The starting design is a 93-residue minibinder that lays three helices against shikimate kinase from Acidobacteriota. The target sequence may be just one domain of that enzyme.

Target sequence: MSGPYSTRPVFLIGFMGAGKTSAGKALARRLNWKFFDLDDLIEQYEQASVAVIFSRVGESGFRQIESAVLRQLLEMNHQNSVIALGGGTFVQSQNRDLLSQAGAITVLLDAPVEELARRCEVEGGGRPLAQDKEKFNQLFASRREAYELARFRIQTAGKTVENVAAEIEELLMGLTPEAGETS

Starting binder: MEEKKEEEKELIKELEKDLEEMEEDIETKKFDTLREAKRAASMYLEFVEVLAELMKESGGGSEEAVEEFFERAREFMKIFEKQIEETDEREKQ

Modelled complex:
């Protein structure tokens, strides 16, 4: 149900394995909002999987498609929506600019590096890229810098999907997008 | 500063080896579901992108080296295309 807090779209940011989709769906359900996954939208527009898209157009082409889809999403109807972004989306400065200009609420789902690595190993069906926590952290260091530009951060370690969603909801209820208008 | 750059270059070499091992595992992997196969492809792509970002930051590779790395990854993603098609067919049975 709508309440006295902002109806601006909420964008979930984080590495793969951070739980963006599950937490995003849970949050959308709690708010009675719509949920979108940007990669799903990209696949819908392109009528191909992300793997196929990347193999055909390369990294640069994929980023152009990604930014175009994000722009369209922001121009359509951005109220009352929770959007999960791909791991590289927020890293692109052009996408951060689009989100900033739209006044989007950005929330980093932050998990300990060891938990992210373990989830990647189990769910990806492959061996972890780094066995050393420090090496894995260095691998993601540049993305962490970009992720920290998100307006808010939620630590997800040891929390259920529902607890994470509730924490984000509480964050939204405690803040207004415009200073001094609500408290 | 320069010590961090040398450490990053060594890290890049280790991560490139880890990526090659991941690629070998993927080449023989038989995914149970389409969702699993697509998730693996997305995870592989994210690792590739992050490693390329680290290569750019460290100065450990020229723009040409990073481009060549992406081209190799692009070619490997065709294996995922085949695996996704094969998994889709099995899942419908």
């Amino acid at each position: 149900m709508s309440g006295p807090y902002s109806t601006r779209p909420v964008f979930l940011i984080g590495f793969m394995g951070a739980g963006k989709t599950s937490a995003g769906k849970a949050l959308a359900r709690r708010l009675n909002w719509k949920f979108f996954d940007l990669d799903d939208l990209i696949e819908q527009y392109e009528q191909a999987s992300v793997a196929v898209i990347f193999s055909r157009v390369g990294e640069s082409g994929f980023r152009q498609i990604e930014s175009a889809v994000l722009r369209q999403l922001l121009e359509m109807n951005h109220q009352n929506s929770v959007i999960a972004l791909g791991g590289g989306t927020f890293v692109q400065s052009q996408n951060r600019d689009l989100l900033s200009q739209a006044g989007a609420i950005t929330v980093l789902l932050d998990a300990p590096v060891e938990e992210l690595a373990r989830r990647c190993e189990v769910e990806g069906g492959g061996r972890p890229l780094a066995q050393d926590k420090e090496k894995f952290n260095q691998l993601f260091a540049s993305r962490r810098e970009a992720y920290e530009l998100a307006r808010f951060r939620i630590q997800t370690a040891g929390k259920t999907v529902e607890n994470v969603a509730a924490e984000i909801e509480e964050l939204l209820m405690g803040l207004t997008p415009e200073a001094g208008e609500t408290s | 500063m320069e010590e961090k750059k040398e450490e990053e270059k060594e890290l890049i070499k280790e991560l490139e080896k880890d990526l090659e091992e991941m690629e070998e595992d993927i080449e023989t992997k038989k995914f149970d579901t389409l969702r699993e196969a697509k998730r693996a492809a997305s995870m592989y792509l994210e690792f590739v992108e992050v490693l390329a970002e680290l290569m750019k930051e460290s100065g450990g590779g020229s723009e040409e080296a990073v481009e060549e790395f992406f081209e190799r990854a692009r070619e490997f993603m065709k294996i995922f295309e085949k695996q996704i098609e094969e998994t889709d067919e099995r899942e419908k049975q």

The binder's helix 2 runs through the middle of the site, meeting the target's Met16, Leu139 and Arg143. Helix 1 lies along the target's Arg127 to Leu129 loop and the helix carrying Lys135, while helix 3 covers the area around the target's Phe54. All structures and effects here come from computer models, and none has been tested in the lab.

## Leucines at 25 and 73

What do Asp25Leu and Ala73Leu do to the starting design, our first parent? Asp25 on helix 1 forms a salt bridge with the target's Arg127, and Ala73 on helix 3 grazes its Phe54.

The pair is predicted to weaken binding greatly. Leu73 rests against Phe54, but Leu25 only brushes the target's Pro128. The extra nonpolar contact probably cannot repay the lost charge pair.

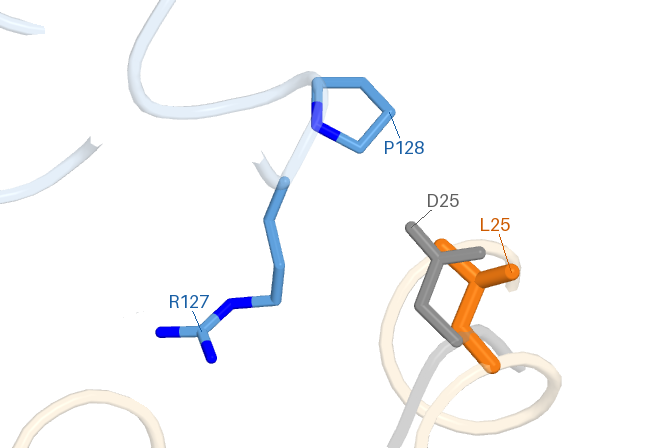
Asp25Leu beside target Arg127 and Pro128, with the old side chain gray, the new one orange and target residues blue. Each close-up shows one of several predicted models, with close polar atoms joined by dashes; only those that persist from model to model count as bonds in the text.

## More bulk on helix 2

How does the center respond to Phe47Trp and Val50Ile? The binder's Phe47 touches target Leu129 and Leu139, and its Val50 touches target Leu139, Phe140 and Arg143.

Predicted binding is about unchanged, so the parent stays. Trp47 adds target Met16 and Phe136, while Ile50 trades Phe140 for Phe15. More contact is evidently not always an advantage.

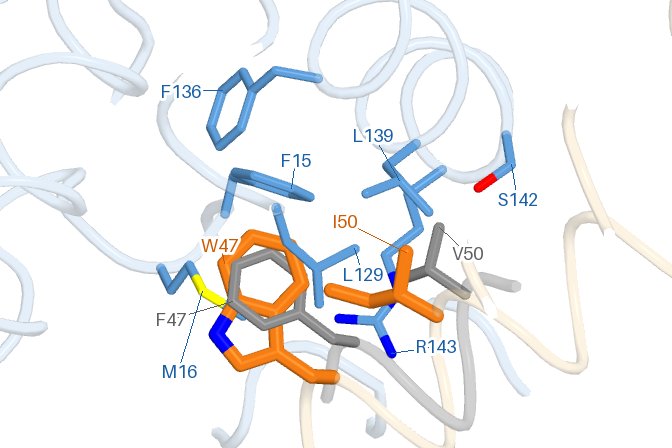
Phe47Trp and Val50Ile among target Phe15, Met16, Leu129, Phe136 and Leu139.

## Two glutamines

What if Glu49Gln and Arg74Gln remove two charges? Glu49 on helix 2 pairs with target Arg63 and Arg143. Arg74 on helix 3 hydrogen-bonds to the target backbone at Ser55 and Arg56.

This variant is predicted to improve binding and becomes the parent. Gln49 hydrogen-bonds to target Glu59 and Arg63, and Gln74 keeps the Ser55 bond while reaching target Phe54. An amide both donates and accepts hydrogen bonds, which may suit the mixed charges around position 49, though either substitution could be responsible.

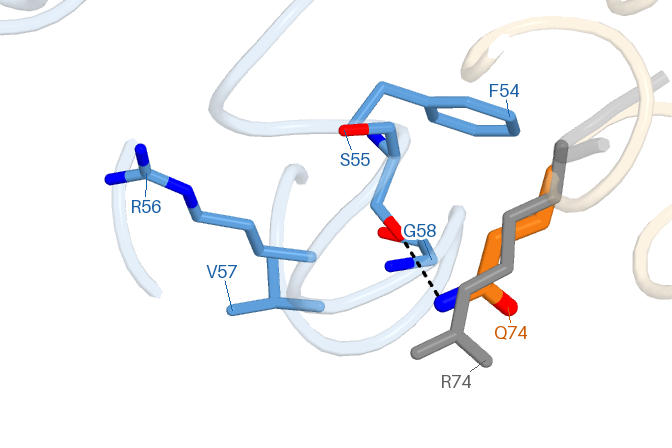
Arg74Gln beside the target stretch from Phe54 to Gly58.

## Charges at 42 and 47

How do Ser42Arg and Phe47Glu fare on helix 2? Ser42 has no lasting partner, while Phe47 sits against the target's Leu129 and Leu139.

The calculation favors the pair, and both are carried forward. The binder settles differently, with Arg42 forming salt bridges to target Asp40 and Glu43. Glu47 pairs with target Arg127 and hydrogen-bonds to the Leu129 backbone. Matching the local charges plausibly outweighs the contacts lost by the binder's Leu11 and Leu15.

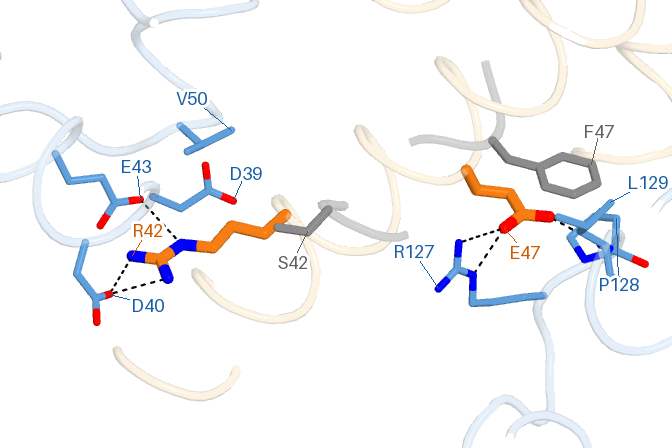
Ser42Arg and Phe47Glu with target Asp40, Glu43, Arg127 and Leu129.

## Methionine at 54, aspartate at 74

What follows from Leu54Met and Gln74Asp? Leu54 on helix 2 lies against target Lys135, Gln138 and Leu139, and Gln74 bonds to the backbone of target Ser55.

Binding is predicted to be much weaker. The binder moves, Met54 keeps only Leu139, and Asp74 loses the hydrogen bond. Aspartate is probably too short, and it brings a negative charge near the target's Glu59.

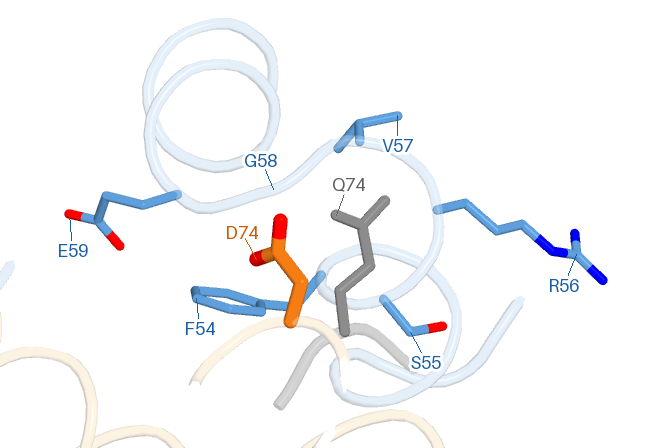
Gln74Asp beside the target stretch from Phe54 to Glu59.

## Amides at 18 and 41

Do Asp18Gln and Ala41Asn make a difference? Asp18 on helix 1 touches target Pro128 and pairs with Lys135, while Ala41 on helix 2 skims target Ala51.

They are predicted to be very harmful. Asn41 makes fuller contact with Ala51, but Gln18 loses the salt bridge and the binder is displaced. Either the missing charge or crowding at position 41 could explain it.

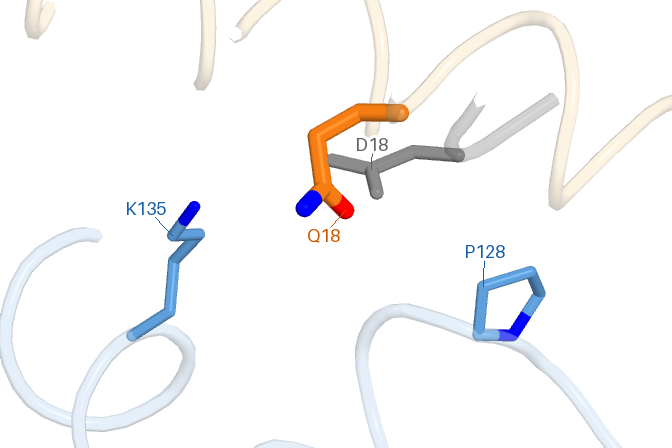
Asp18Gln with target Pro128 and Lys135.

## Valine at 54, arginine at 70

What about Leu54Val with Phe70Arg? Leu54 meets the target helix bearing Gln138 and Leu139, and Phe70 on helix 3 leans on target Glu59.

The calculation strongly disfavors this variant. In the altered pose, Val54 makes no lasting contact, probably for lack of reach. Arg70 pairs with Glu59 but also approaches the target's Arg63, where repulsion may offset the new bridge.

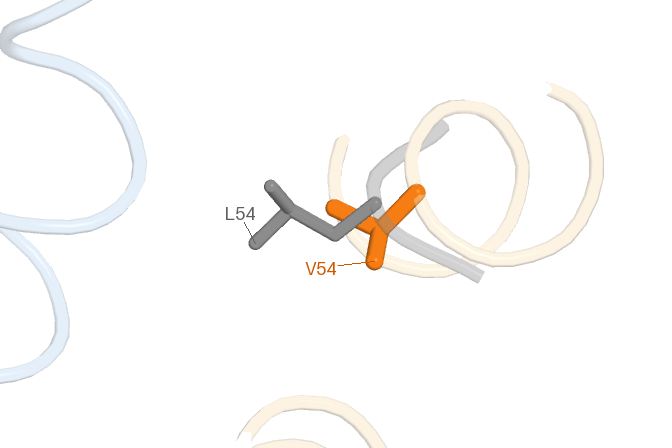
Leu54Val, with the old binder laid onto the new pose.

## Isoleucine at 47, histidine at 77

Where do Glu47Ile and Met77His lead? Glu47 holds the target's Arg127 loop, and Met77 on helix 3 covers target Ala51, Phe54 and Ser55.

Together they are predicted to impair binding severely. The binder repositions, Ile47 swaps its polar bonds for contact with target Met16 and Leu129, and His77 loses Ser55. A polar ring may fit this largely nonpolar patch less well than flexible methionine, but the two effects cannot be separated.

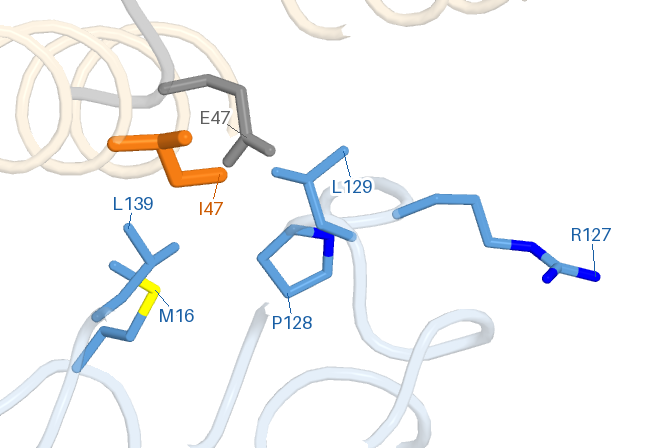
Glu47Ile with target Met16, Arg127, Pro128 and Leu129.

## Nonpolar residues at 38 and 42

What happens with Lys38Ile and Arg42Leu, early in helix 2? Lys38 touches target Ser49, and Arg42 bridges to target Asp40 and Glu43.

A large loss of binding is predicted. Ile38 finds no regular partner, and Leu42 keeps only the target's Val50. The likely cause is that neither can complement the acidic patch.

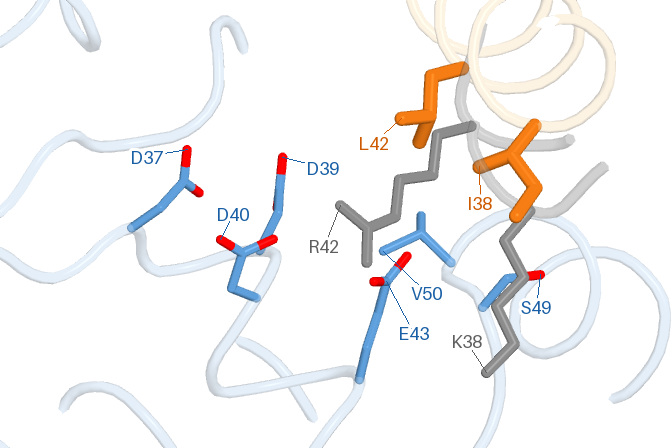
Lys38Ile and Arg42Leu with target Asp40, Glu43, Ser49 and Val50.

## Leucines at 53 and 77

How do Glu53Leu and Met77Leu compare with the parent? Glu53 on helix 2 forms a salt bridge with target Arg143, while Met77 spans target Ala51, Phe54 and Ser55.

This pair is predicted to weaken binding sharply. Leu53 merely grazes Arg143 and its neighbors, and Leu77 retains only Phe54. The lost charge pair and the reduced coverage may both contribute.

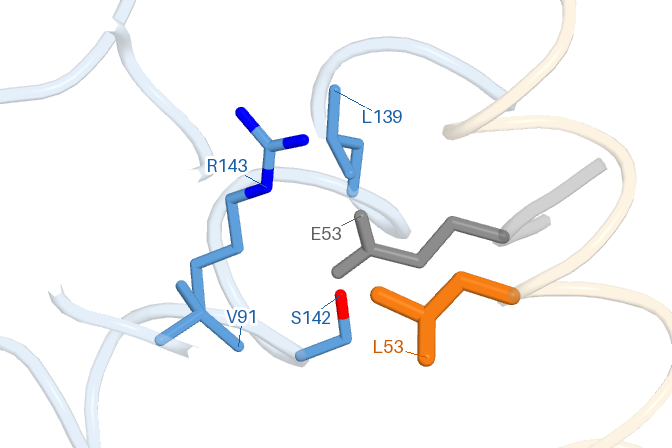
Glu53Leu with target Val91, Leu139, Ser142 and Arg143.

## Moving an acid along helix 2

What if Met43Glu and Glu47Ala move a negative charge by one helical turn? Met43 touches target Arg127, the same residue with which Glu47 pairs.

The change is predicted to be harmless but no real help, and the parent stays. The binder's new Glu43 only skims the loop, while Ala47 touches target Leu129. Glu47's salt bridge thus seems dispensable, perhaps because the binder's Glu46 gains one with target Arg143.

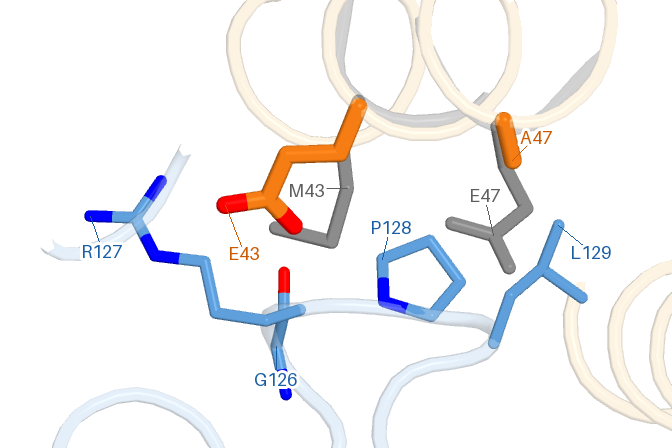
Met43Glu and Glu47Ala beside the target loop from Gly126 to Leu129.

## Phenylalanine at 18, glutamine at 58

What comes of Asp18Phe and Ser58Gln? Asp18 pairs with target Lys135, and Ser58, late in helix 2, just reaches target Gln138.

The variant is predicted to impair binding. Phe18 lies against target Pro128, Leu129 and Lys135, and Gln58 has no stable contact. As with Asp18Gln, losing the charge that faces Lys135 is a plausible cost.

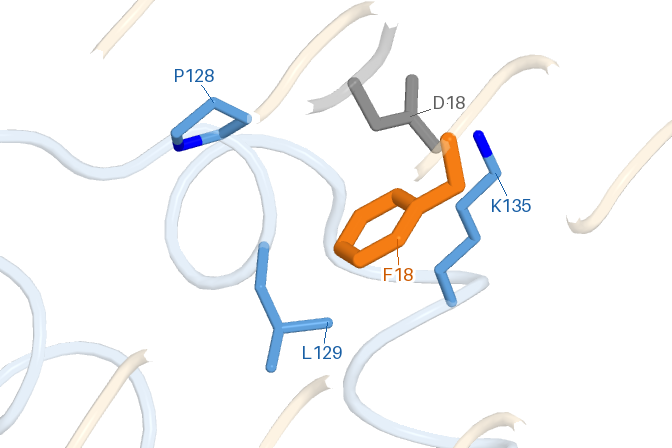
Asp18Phe with target Pro128, Leu129 and Lys135.

## Aromatics at 42 and 46

How does the site take Arg42Tyr and Glu46Trp? Arg42 engages the target's acidic patch, and Glu46, a turn further along, pairs with target Arg127.

They are heavily disfavored by the calculation. Trp46 reaches target Met16, Leu129 and Leu139, but the binder shifts and Tyr42 is left without a partner. The new nonpolar contacts apparently do not replace the salt bridges.

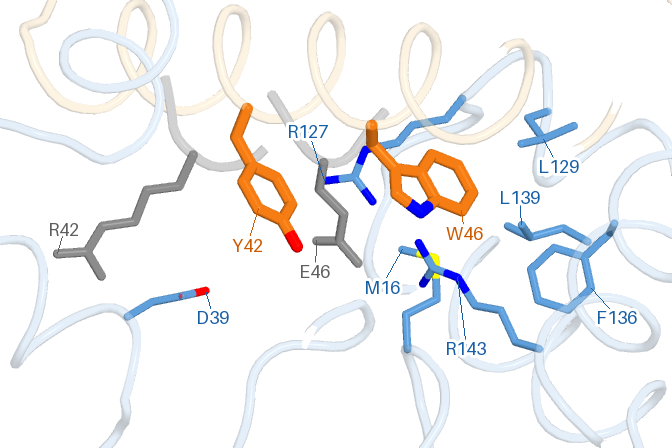
Arg42Tyr and Glu46Trp with target Met16, Asp39, Arg127, Leu129 and Leu139.

## Aromatics at 50 and 81

What do Val50Trp and Glu81Tyr bring? The binder's Val50 touches target Leu129 and Leu139. Glu81 on helix 3 touches target Val52 and hydrogen-bonds to Ser55.

Predicted binding weakens. Trp50 adds contacts with target Arg127 and Arg143, while Tyr81 keeps Val52 but loses the hydrogen bond. That loss, or too much bulk at the center, may be the cause.

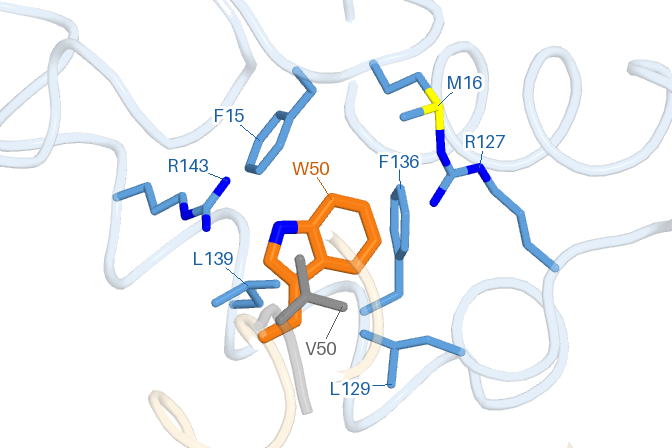
Val50Trp among target Arg127, Leu129, Leu139 and Arg143.

## Polar groups at 45 and 70

Does added polarity from Leu45Gln and Phe70Tyr matter? Leu45 on helix 2 sits among the target's Val50, Phe54 and Phe62, and Phe70 meets its Glu59.

The pair is predicted to be harmful. Both new side chains keep the same neighbors, so their contacts alone do not explain it. One possibility is the cost of burying an amide in a nonpolar cluster.

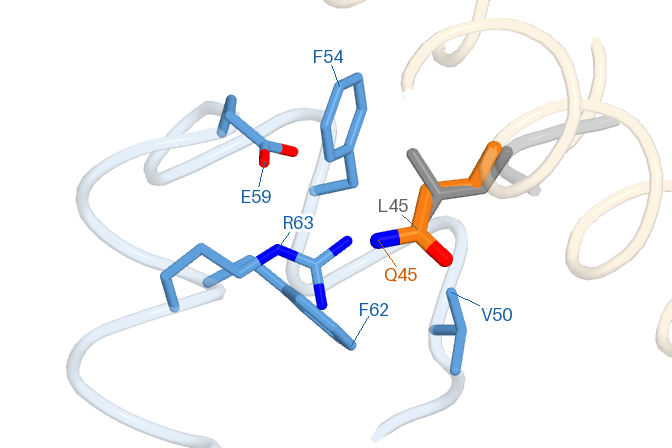
Leu45Gln with target Val50, Phe54 and Phe62.

## Glycine at 42, asparagine at 58

What is the effect of Arg42Gly and Ser58Asn? Arg42 pairs with target Asp40 and Glu43, whereas Ser58 only brushes target Gln138.

The variant is predicted to bind far more weakly. Asn58 remains as peripheral as serine, and Gly42 loses all of arginine's contacts. Position 42 is the likelier cause, especially as glycine also tends to destabilize helices.

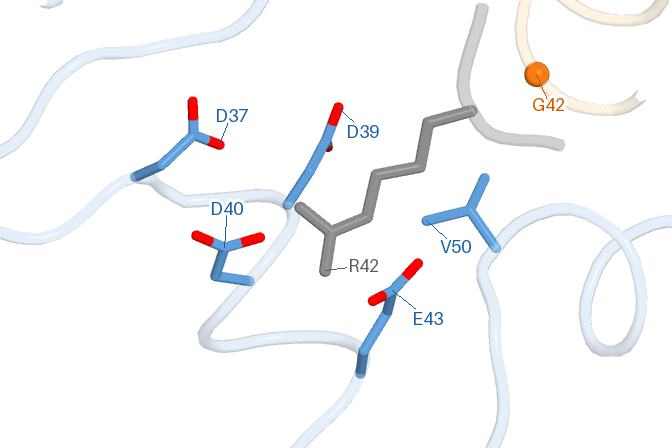
Arg42Gly with target Asp37, Asp39, Asp40, Glu43 and Val50.

## Threonine at 45, methionine at 53

How do Leu45Thr and Glu53Met turn out? Leu45 contacts the target's Val50, Phe54 and Phe62, and Glu53 pairs with its Arg143.

They are predicted to impair binding greatly. Thr45 no longer reaches Phe62, and Met53 makes only glancing contact with Arg143. Each echoes an earlier variant, suggesting a preference for leucine's nonpolar reach at 45 and an acid at 53.

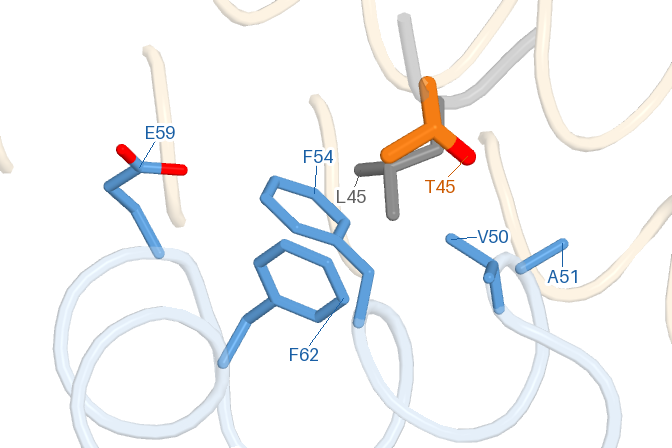
Leu45Thr with target Val50, Phe54 and Phe62.

## Alanine at 50, tyrosine at 54

What if Val50Ala and Leu54Tyr redistribute bulk along helix 2? The binder's Val50 touches target Leu129 and Leu139, and Leu54 touches target Lys135, Gln138 and Leu139.

This variant is predicted to strengthen binding, and both substitutions are kept. Ala50 meets target Phe140, and Tyr54 lies on Gln138 and Leu139. On helix 1, Leu11, Leu15 and Leu19 gain contacts with target Gln138, Leu139 and Leu129, respectively. A smaller central residue may let the helices settle closer, though tyrosine could contribute as much.

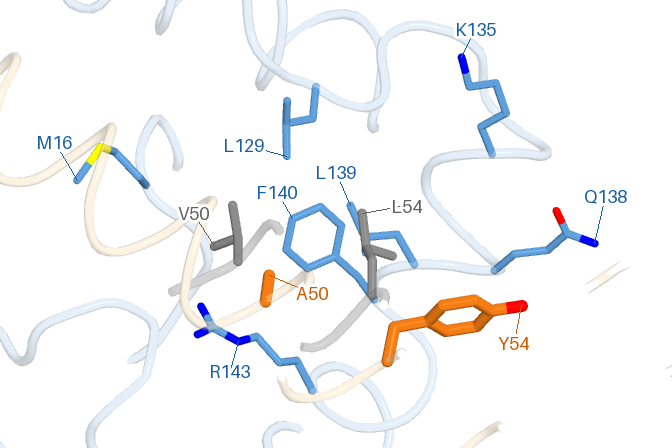
Val50Ala and Leu54Tyr with target Leu129, Gln138, Leu139 and Phe140.

## The resulting design

The best design overall carries Ser42Arg, Phe47Glu, Glu49Gln, Val50Ala, Leu54Tyr and Arg74Gln, and is predicted to bind far better than the start, with a confidently modelled interface.

Final binder: MEEKKEEEKELIKELEKDLEEMEEDIETKKFDTLREAKRAARMYLEEVQALAEYMKESGGGSEEAVEEFFERAQEFMKIFEKQIEETDEREKQ

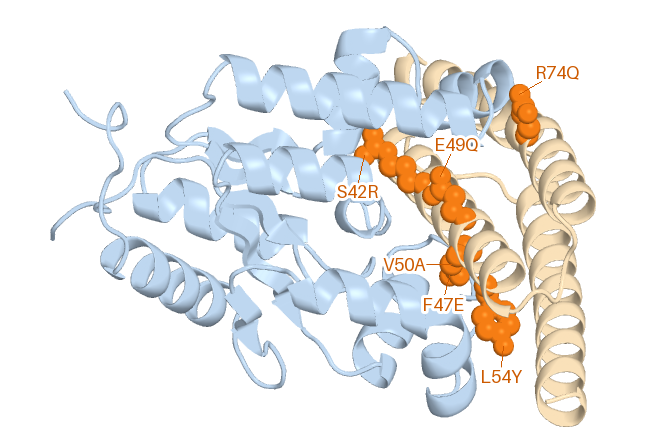
The final complex, with the target pale blue, the binder pale orange and side chains that differ from the start as orange spheres.

## What this target wants

Substitutions always came in pairs, so preferences at single positions are inferences. The predictions favor a binder built around helix 2, with charges that complement the target's. The clearest case is Arg42, which ends up facing target Asp37, Asp40 and Glu43. Acids are favored at binder positions 18, opposite Lys135, and 46 and 53, opposite Arg143. Glutamine suits position 49, between target Glu59 and Arg63, and position 74, beside the backbone of target Ser55.

For the nonpolar patches, the predictions favor binder Leu45 and Met77 around the target's Phe54, and a small residue at 50 combined with one at 54 large enough to reach target Gln138 and Leu139. Position 47 looks more permissive. The changes to avoid are trading the charges at 18, 42 or 53 for neutral side chains, putting a polar residue at 45, and placing a charge beside a like one, as with an acid at 74 or arginine at 70.